The target was the DUF7662 domain-containing protein from Phenylobacterium sp., possibly a single domain of the full protein.

Target sequence: MGKYDPLRAYLRRKRGEPVELSFDDLERILHALLPKGAQHHDWWSNDVADDAKTVQHHAWLDAGYEATLLPGERVSFRRRSPPA

Starting nanobody (VHH), numbered sequentially along the chain: QVQLVESGGGLVQAGGSLRLSCAASGRTFSIKRMAWFRQAPGKEREFVAAVNRHGNTEYADSVKGRFTISRDNAKNTVFLQMNSLKPEDTAVYYCAAKDKSGGYTEASSFQYWGQGTQVTVSS

Computed backbone of the complex, before any changes:
């Protein structure tokens, strides 16, 4: 079981509806603590090359979402648009 | 401003137990993460355990299964229950806290520090 698998499962249950979560919410969902990297926008990037993807990218991208880091340790998750 | 005060250190024989306490005071409502670090003579300060406001935890591999970090839900106090102590656990133990949720192993990311409490494990 990967550290971020609970986030993927959570987002799949939302079925594409937009959701905003605090870091506190995320840590509760993960049953784990977020790393230092989570404070940086790059950690939440959506357009990473396949060979640069990390385990956390799969959590929201595989659930069909894009993530955006917001001020105040919050993250917006929105349905990923299909490629044009 | 946050002040942290550790207590509960002392001398114990190998295989024994100790419980450390860390009381926080001041602007404690901003604290999102508390942790224990330790420093043995001649070594760098190393991560031991961390907890967030909801009780989620992380541990260093060297203490996993022997140490338990917890917090008092009504208090600004965290504890470190140390069981099955070994001579290599001998160190000054420091309580640390910070206002952000990212990171737990990097001592440089913590804003507030206690004075430390000595734990000595004799063989």
């Amino acid at each position: 079981m990967g550290k971020y698998d609970p986030l993927r499962a959570y987002l799949r249950r939302k079925r594409g509806e937009p959701v905003e979560l605090s870091f506190d919410d995320l840590e509760r969902i993960l049953h784990a603590l977020l790393p230092k990297g989570a404070q940086h926008h790059d950690w939440w990037s959506n357009d990473v090359a396949d060979d640069a993807k990390t385990v956390q990218h799969h959590a929201w991208l595989d659930a069909g979402y894009e993530a955006t880091l917001l001020p105040g340790e919050r993250v917006s998750f929105r349905r990923r648009s299909p490629p044009a | 401003q946050v002040q942290l005060v550790e207590s509960g250190g002392g001398l114990v024989q190998a295989g024994g137990s100790l419980r450390l306490s860390c009381a926080a005071s001041g602007r404690t409502f901003s604290i999102k993460r508390m942790a224990w670090f330790r420093q043995a003579p001649g070594k760098e300060r190393e991560f031991v355990a961390a907890v967030n406001r909801h009780g989620n935890t992380e541990y260093a591999d060297s203490v996993k299964g022997r140490f338990t970090i917890s917090r008092d839900n009504a208090k600004n106090t965290v504890f470190l229950q140390m069981n099955s102590l070994k001579p290599e656990d001998t160190a000054v133990y420091y309580c640390a806290a910070k206002d952000k949720s990212g990171g737990y192993t990097e001592a440089s990311s913590f804003q507030y520090w206690g004075q430390g409490t000595q734990v000595t494990v004799s063989s």

Every structure and binding outcome here was predicted by computation, not measured.

## Candidate 1: positions 106 and 111

The nanobody first received p.Glu106Asp and p.Gln111Asp, both in CDR3. Glu106 had rested against the target's Lys36, while Gln111 had no stable contact. Predicted binding was reduced. Asp106 formed a salt bridge with Lys36 and Asp111 stayed disengaged, so the contacts did not explain the decline. The starting design remained the running best.

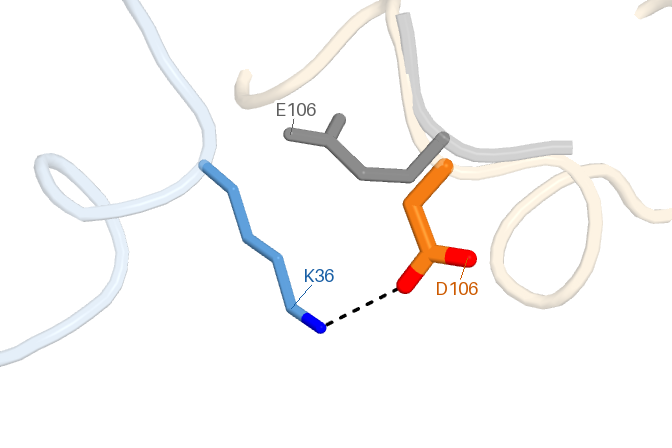
The p.Glu106Asp change beside target Lys36, with the old side chain gray, the new one orange and target residues blue. These views use one predicted model apiece and draw its polar contacts as dashes; a bond that most other predictions lack is treated as absent in the text.

## Candidate 2: positions 52 and 53

In CDR2, p.Asn52Gly replaced a residue that hydrogen-bonded to target Glu27 and lay against Leu33, and p.Arg53Lys replaced one salt-bridged to target Asp24. The modelled interface deteriorated. Lys53 kept the bridge, but Gly52 only brushed Leu33, and neighboring hydrogen bonds rearranged. Losing the link to Glu27 was a plausible cause.

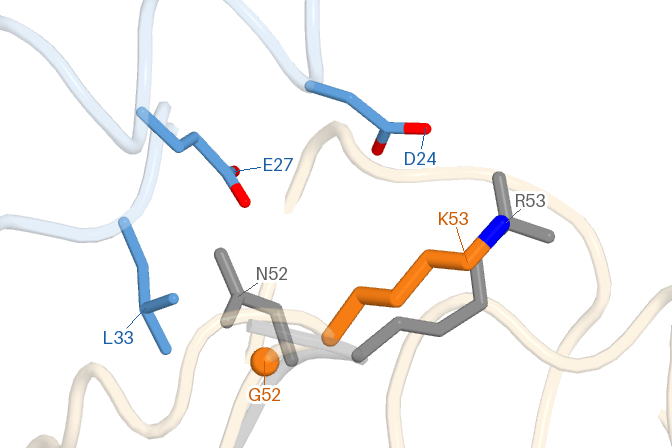
The p.Asn52Gly and p.Arg53Lys changes near target Asp24, Glu27 and Leu33.

## Candidate 3: positions 57 and 101

This candidate paired p.Thr57Ser with p.Ser101Gly. Thr57 had grazed target Leu33, while Ser101 sat against target Phe23 and hydrogen-bonded to Glu73 through its backbone. Predicted binding was improved, and both changes entered the running best.

Ser57 still grazed Leu33. The Gly101 backbone bonded to Gln39 as well as Glu73, although the nanobody's Asn56 and Lys100 lost some packing. A more flexible CDR3 may have settled better, but neither change was tested alone.

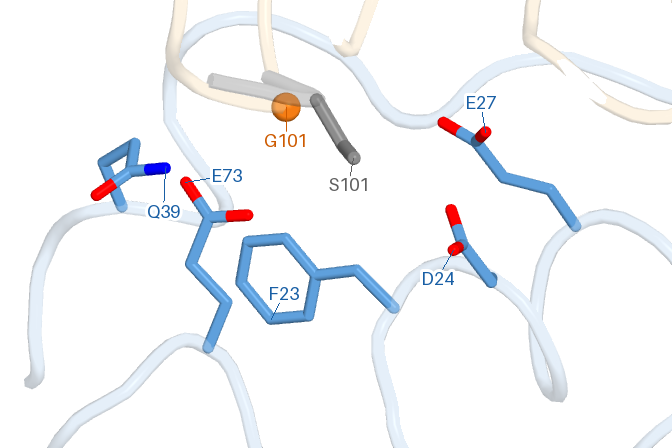
The p.Ser101Gly change among target Phe23, Gln39 and Glu73.

## Candidate 4: positions 54 and 104

Next came p.His54Arg and p.Tyr104Ile. His54 had leaned on target Asp24, and Tyr104 on target Leu33 and Leu34. By the model, this candidate was much less likely to bind, and it could not be placed reliably. Arginine may have been repelled by the target's nearby Arg28, or isoleucine may have been a poor substitute for a broad ring.

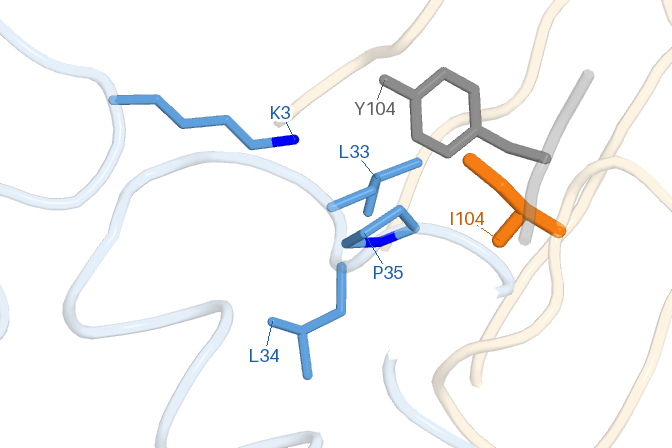
The p.Tyr104Ile change near target Leu33 and Leu34.

## Candidate 5: positions 52 and 57

With p.Asn52Asp and p.Ser57Lys, two CDR2 residues became charged. Asn52 had bonded to target Glu27 and touched Leu33, which Ser57 only skimmed. Predicted binding was sharply reduced, with no dependable pose. Aspartate lacks asparagine's hydrogen-bond donor and would have faced Glu27 with a like charge, a likely problem.

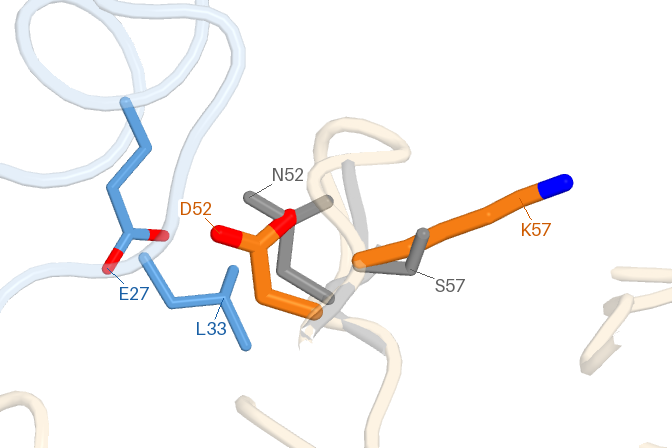
The p.Asn52Asp and p.Ser57Lys changes, overlaid on the earlier design's pose, near target Glu27 and Leu33.

## Candidate 6: positions 56 and 57

Here p.Asn56Tyr accompanied p.Ser57Thr, a return to the starting residue. Asn56 had lightly touched target Glu27, Arg28 and His31 through Leu33, and Ser57 had skimmed Leu33. The modelled interface deteriorated. Tyr56 lay against Arg28 and His31, while Thr57 stayed peripheral, leaving no evident reason for the loss.

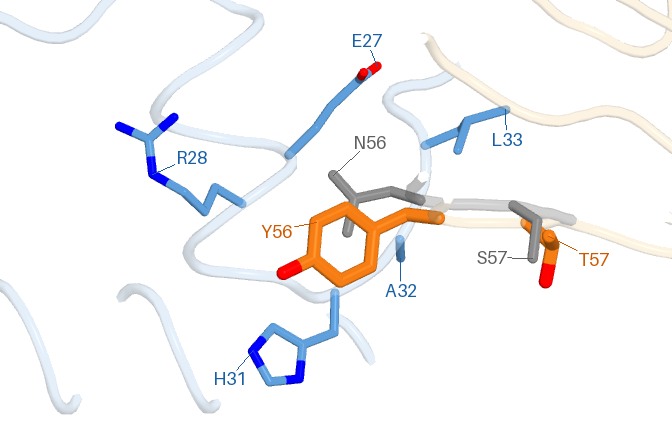
The p.Asn56Tyr and p.Ser57Thr changes near target Arg28, His31 and Leu33.

## Candidate 7: positions 33 and 109

The changes were p.Arg33Val in CDR1 and p.Ser109Glu in CDR3. Arg33 had formed a salt bridge with target Glu27, touched Leu33 and bonded to the Leu34 backbone. Ser109 had no lasting contact. The model made this candidate more likely to bind, and it became the running best, carrying both changes forward.

Val33 kept only the Leu33 contact, and Glu109 just reached Lys36. The nanobody's His54 traded packing on Asp24 for a bond to its backbone, and Asn56 settled against His31 and Ala32. Meanwhile, Glu58 lost a salt bridge to target Lys3, and Glu106 left Lys36. A compact valine may have let CDR2 seat better, though Glu109 could also have contributed.

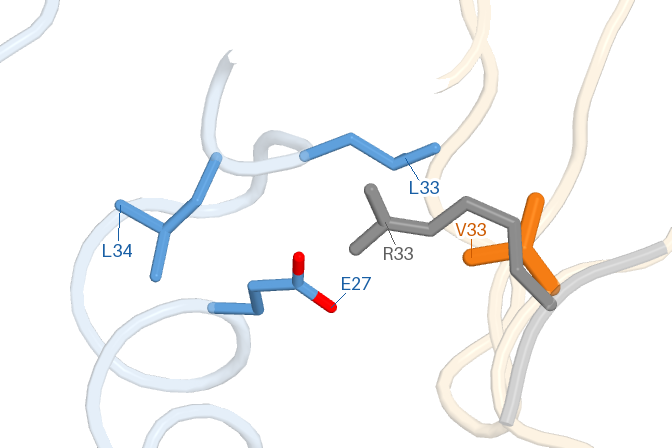
The p.Arg33Val change beside target Glu27, Leu33 and Leu34.

## Candidate 8: positions 58 and 104

Both p.Glu58Ile and p.Tyr104Phe altered residues lying against target Leu33, and Glu58 also hydrogen-bonded to its backbone. Predicted binding was greatly reduced. Phe104 kept its packing, but Ile58 had no consistent contact. The lost backbone bond, the missing tyrosine hydroxyl or both could have been responsible.

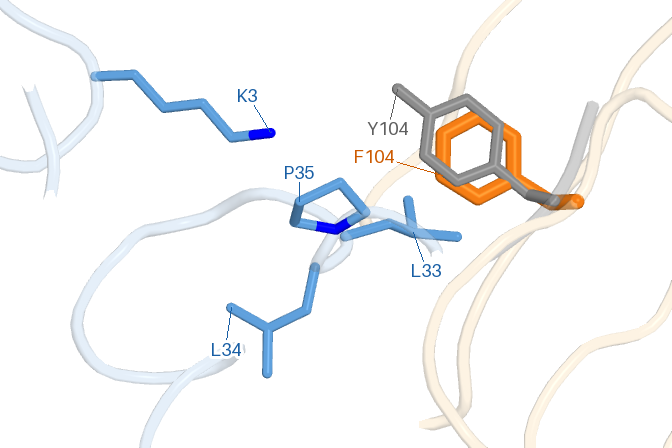
The p.Tyr104Phe change near target Lys3 and Leu33.

## Candidate 9: positions 104 and 109

This candidate carried p.Tyr104Arg and p.Glu109Val. Tyr104 had covered target Leu33, and Glu109 had brushed Lys36. The modelled interface deteriorated severely, leaving no trustworthy pose. Arginine probably suited the greasy leucine poorly, and together the changes made CDR3 more positive near the target's Lys3 and Lys36.

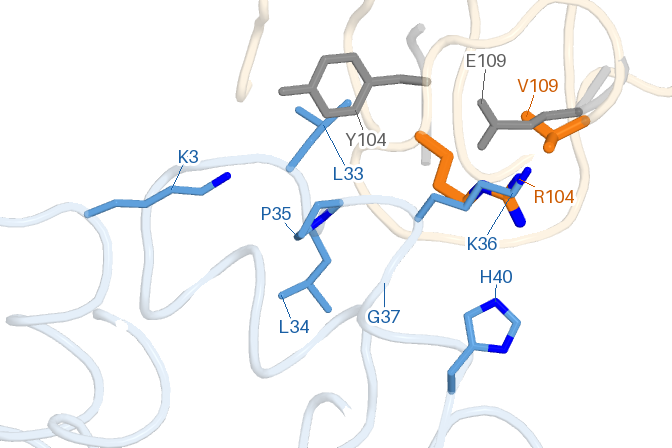
The p.Tyr104Arg and p.Glu109Val changes, overlaid on the earlier design's pose, near target Lys3, Leu33 and Lys36.

## Candidate 10: positions 52 and 109

Then p.Asn52Ser and p.Glu109Asp each shortened a side chain. Asn52 had engaged target Glu27 and Leu33, while Glu109 hardly touched Lys36. By the model, binding became far less likely.

Asp109 gained a salt bridge with Lys36, and Asn56 bonded to the Glu27 backbone. However, Ser52 kept only the Leu33 contact, and His54 lost its bond to Asp24. Serine was probably too short to reach Glu27.

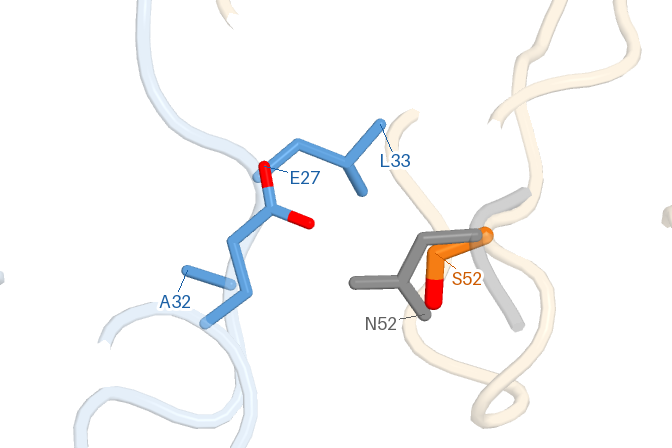
The p.Asn52Ser change beside target Glu27 and Leu33.

## Candidate 11: positions 52 and 103

The pair p.Asn52Ile and p.Gly103Val introduced branched, nonpolar side chains. Asn52 had bonded to target Glu27, and Gly103 had paired backbone to backbone with target Leu34. Predicted binding was heavily reduced, and no reliable complex emerged. Isoleucine could not supply the side-chain hydrogen bond, and valine may have held the backbones apart.

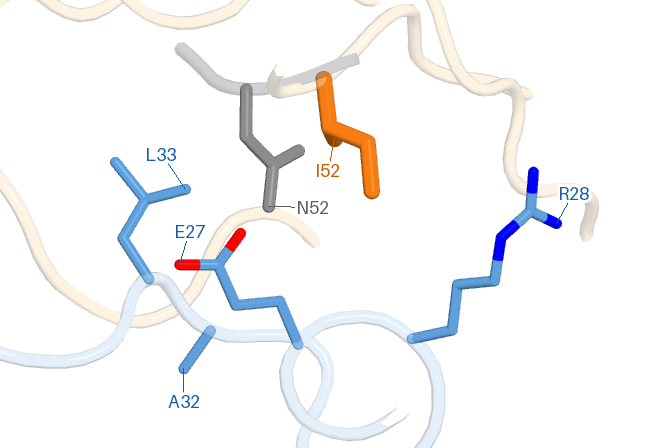
The p.Asn52Ile change near target Glu27 and Leu33.

## Candidate 12: positions 56 and 101

For p.Asn56His and p.Gly101Pro, the old contacts were Asn56 against target His31 and Ala32, and the Gly101 backbone bonded to target Gln39 and Glu73. The modelled interface deteriorated.

His56 preserved the packing. Pro101 touched Phe23 and Glu73 and kept the Gln39 bond, but lost the bond to Glu73, as fits a residue without a backbone NH. That loss may have mattered. The salt bridge to Glu73 also passed from the nanobody's Lys32 to Lys100.

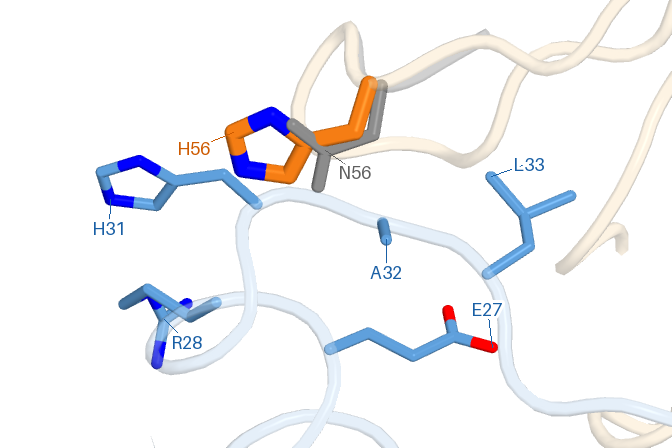
The p.Asn56His change beside target His31 and Ala32.

## Candidate 13: positions 58 and 101

This time p.Glu58Thr joined p.Gly101Ile. Glu58 had touched target Leu33 and bonded to its backbone, while Gly101 bonded to Gln39 and Glu73. Predicted binding was essentially unchanged, and the running best stayed in place.

Ile101 kept both backbone bonds and nestled against Phe23, Asp24, Glu27 and Leu34. Thr58 scarcely reached Leu33, and the nanobody's Lys32 and Val33 lost their contacts with Glu73 and Leu33, respectively. Gains and losses may have cancelled.

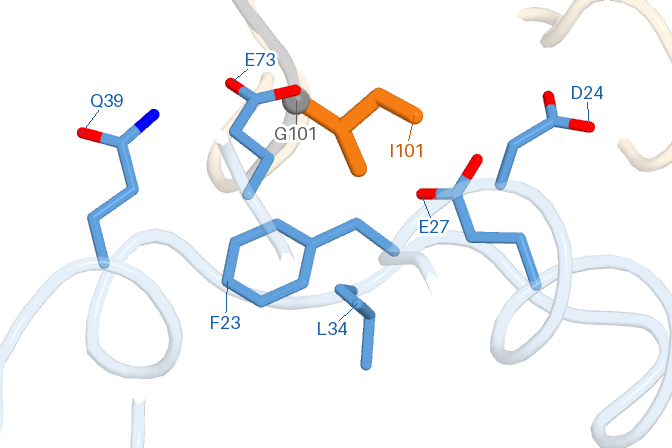
The p.Gly101Ile change among target Phe23, Asp24, Glu27, Leu34, Gln39 and Glu73.

## Candidate 14: positions 54 and 103

Next were p.His54Phe and p.Gly103Ser. His54 had bonded to the target's Asp24 backbone and rested on Glu27 and Arg28, while Gly103 paired with Leu34. The model rated this candidate much less likely to bind and found no convincing placement. Phenylalanine lacks histidine's hydrogen-bonding nitrogens, and even serine may have crowded position 103.

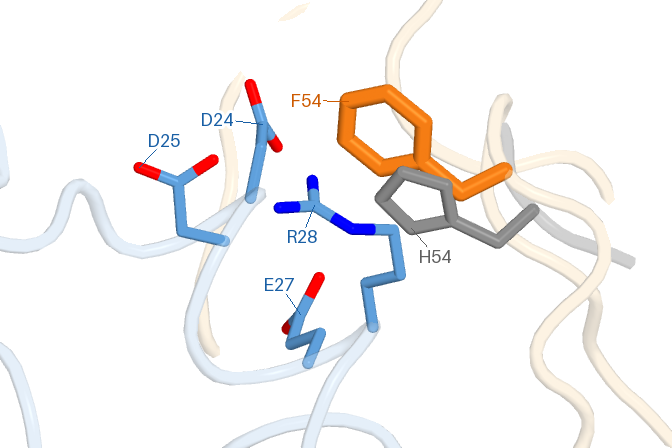
The p.His54Phe change near target Asp24, Glu27 and Arg28.

## Candidate 15: positions 52 and 58

Together, p.Asn52Leu and p.Glu58Met made CDR2 greasier. Both old residues had touched target Leu33, with Asn52 bonding to Glu27 and Glu58 to the Leu33 backbone. Predicted binding was drastically reduced, and the pose was uncertain. Nonpolar bulk apparently could not stand in for those hydrogen bonds.

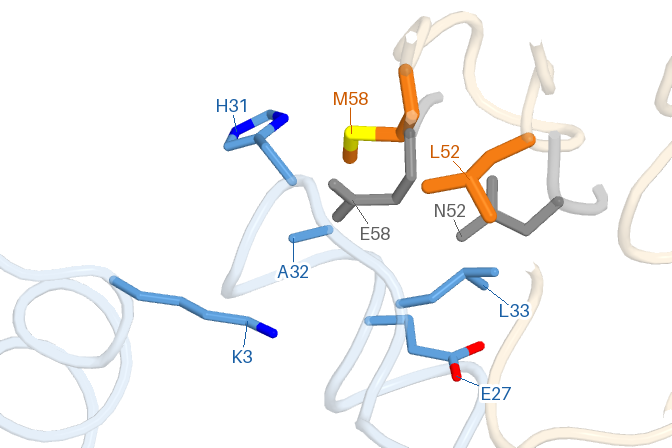
The p.Asn52Leu and p.Glu58Met changes near target Glu27 and Leu33.

## Candidate 16: positions 56 and 100

This candidate combined p.Asn56Phe with p.Lys100Glu. Asn56 had lain against target His31 and Ala32, while Lys100 skirted Gln39 and Glu73. The modelled interface was about as good as before, so neither change was kept. Phe56 rested on His31, and Glu100 remained marginal, which probably explained why the charge reversal was tolerated.

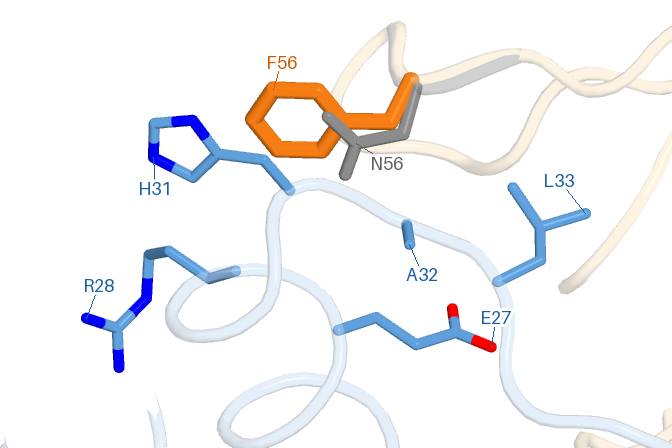
The p.Asn56Phe change beside target His31 and Ala32.

## Candidate 17: positions 54 and 101

Here p.His54Arg returned alongside p.Gly101Thr. His54 had contacted target Asp24, Glu27 and Arg28, and Gly101 had bonded to Gln39 and Glu73. The modelled interface deteriorated markedly.

Thr101 kept its backbone bonds, added another hydrogen bond to Glu73 and touched Phe23 and Glu27. Arg54 lost the Asp24 bond and pressed its positive charge close to Arg28, making it the likelier cause.

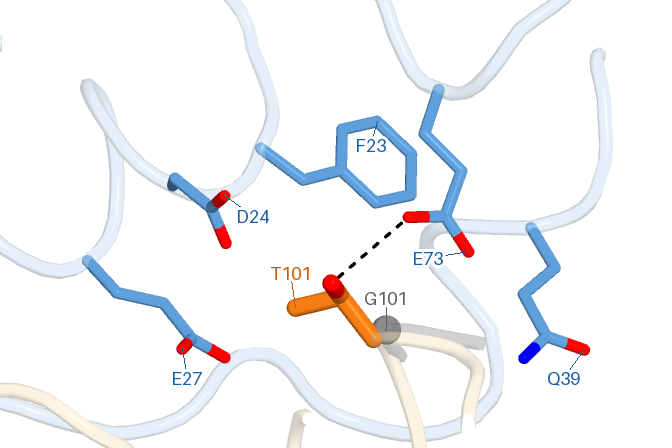
The p.Gly101Thr change among target Phe23, Glu27, Gln39 and Glu73.

## Candidate 18: positions 53 and 103

The changes p.Arg53His and p.Gly103Leu replaced an arginine that now only grazed target Asp24 and the glycine paired with target Leu34. Binding was far less likely by the model, which gave no reliable pose. As with valine and serine, a side chain at 103 may have obstructed the backbone pairing.

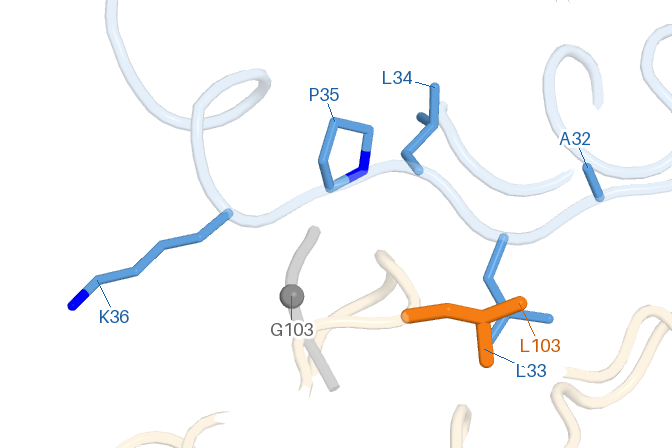
The p.Gly103Leu change, overlaid on the earlier design's pose, near target Leu33, Leu34 and Pro35.

## Candidate 19: positions 32 and 102

In this candidate, p.Lys32Leu came with p.Gly102Phe. Lys32 had formed a salt bridge with target Glu73, while Gly102 lightly touched Phe23, Glu27, Gln39 and Leu34 through Lys36. Predicted binding was steeply reduced.

Leu32 made no stable contact, and Phe102 lodged against Phe23, Glu27, Gln39 and Glu73. The nanobody's Glu58 and Tyr104 gained bonds to target Lys3, but Val33 left Leu33, and His54 and Gly101 lost hydrogen bonds to Asp24 and Gln39. The ring may have shifted the loops, compounding the lost salt bridge.

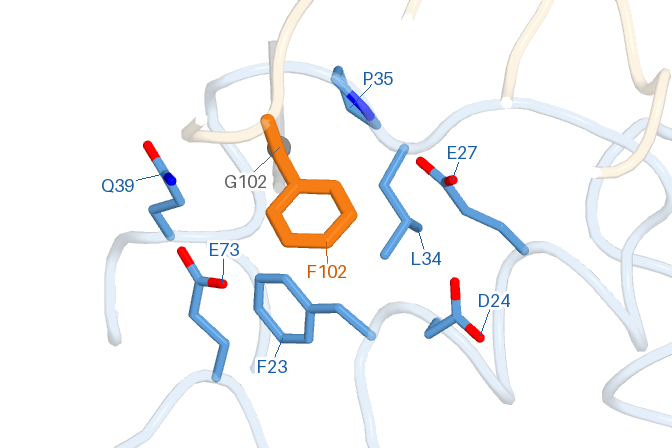
The p.Gly102Phe change among target Phe23, Glu27, Gln39 and Glu73.

## The overall best

Candidate 7 finished as the best design, carrying p.Arg33Val, p.Thr57Ser, p.Ser101Gly and p.Ser109Glu. Its predicted binding was greatly improved over the start, although confidence in the modelled interface was only moderate.

Final sequence: QVQLVESGGGLVQAGGSLRLSCAASGRTFSIKVMAWFRQAPGKEREFVAAVNRHGNSEYADSVKGRFTISRDNAKNTVFLQMNSLKPEDTAVYYCAAKDKGGGYTEASEFQYWGQGTQVTVSS

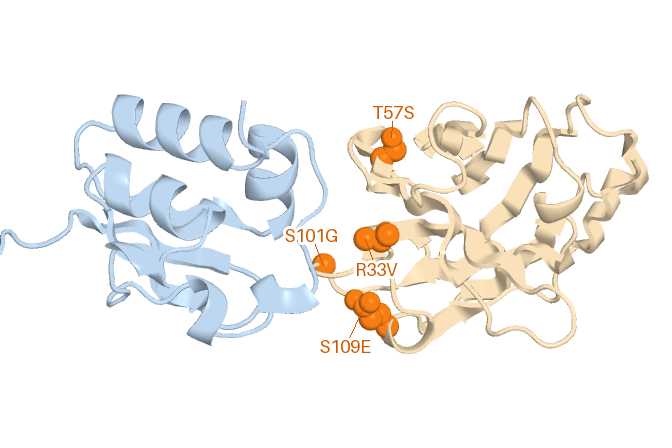
The final complex, with the target pale blue, the nanobody pale orange and side chains that differ from the start as orange spheres.

## What this target wants

The predictions favored a binder that surrounded the target's Leu33 with packing and hydrogen bonds. On the nanobody, that meant a compact nonpolar Val33, an aromatic Tyr104 and a polar Asn52 long enough to bond to target Glu27. Glu58 bonded to the Leu33 backbone, although threonine was tolerated there alongside Ile101. His54 offered a polar ring against the helix bearing Asp24 and Arg28, and Lys32 supplied a positive charge for Glu73.

In CDR3, the predictions favored backbone bonding, with Gly103 paired to target Leu34 and position 101 bonded to Gln39 and Glu73. Nanobody positions 56 and 100 appeared more permissive.

Since changes came in pairs, individual lessons remained inferences. The predictions argued against replacing Asn52, Gly103 or Tyr104, and against arginine or phenylalanine at 54, isoleucine or methionine at 58, proline at 101 and bulk at 102. New salt bridges to target Lys36 did not bring better predicted binding, and extra packing was no reliable substitute for the central hydrogen bonds.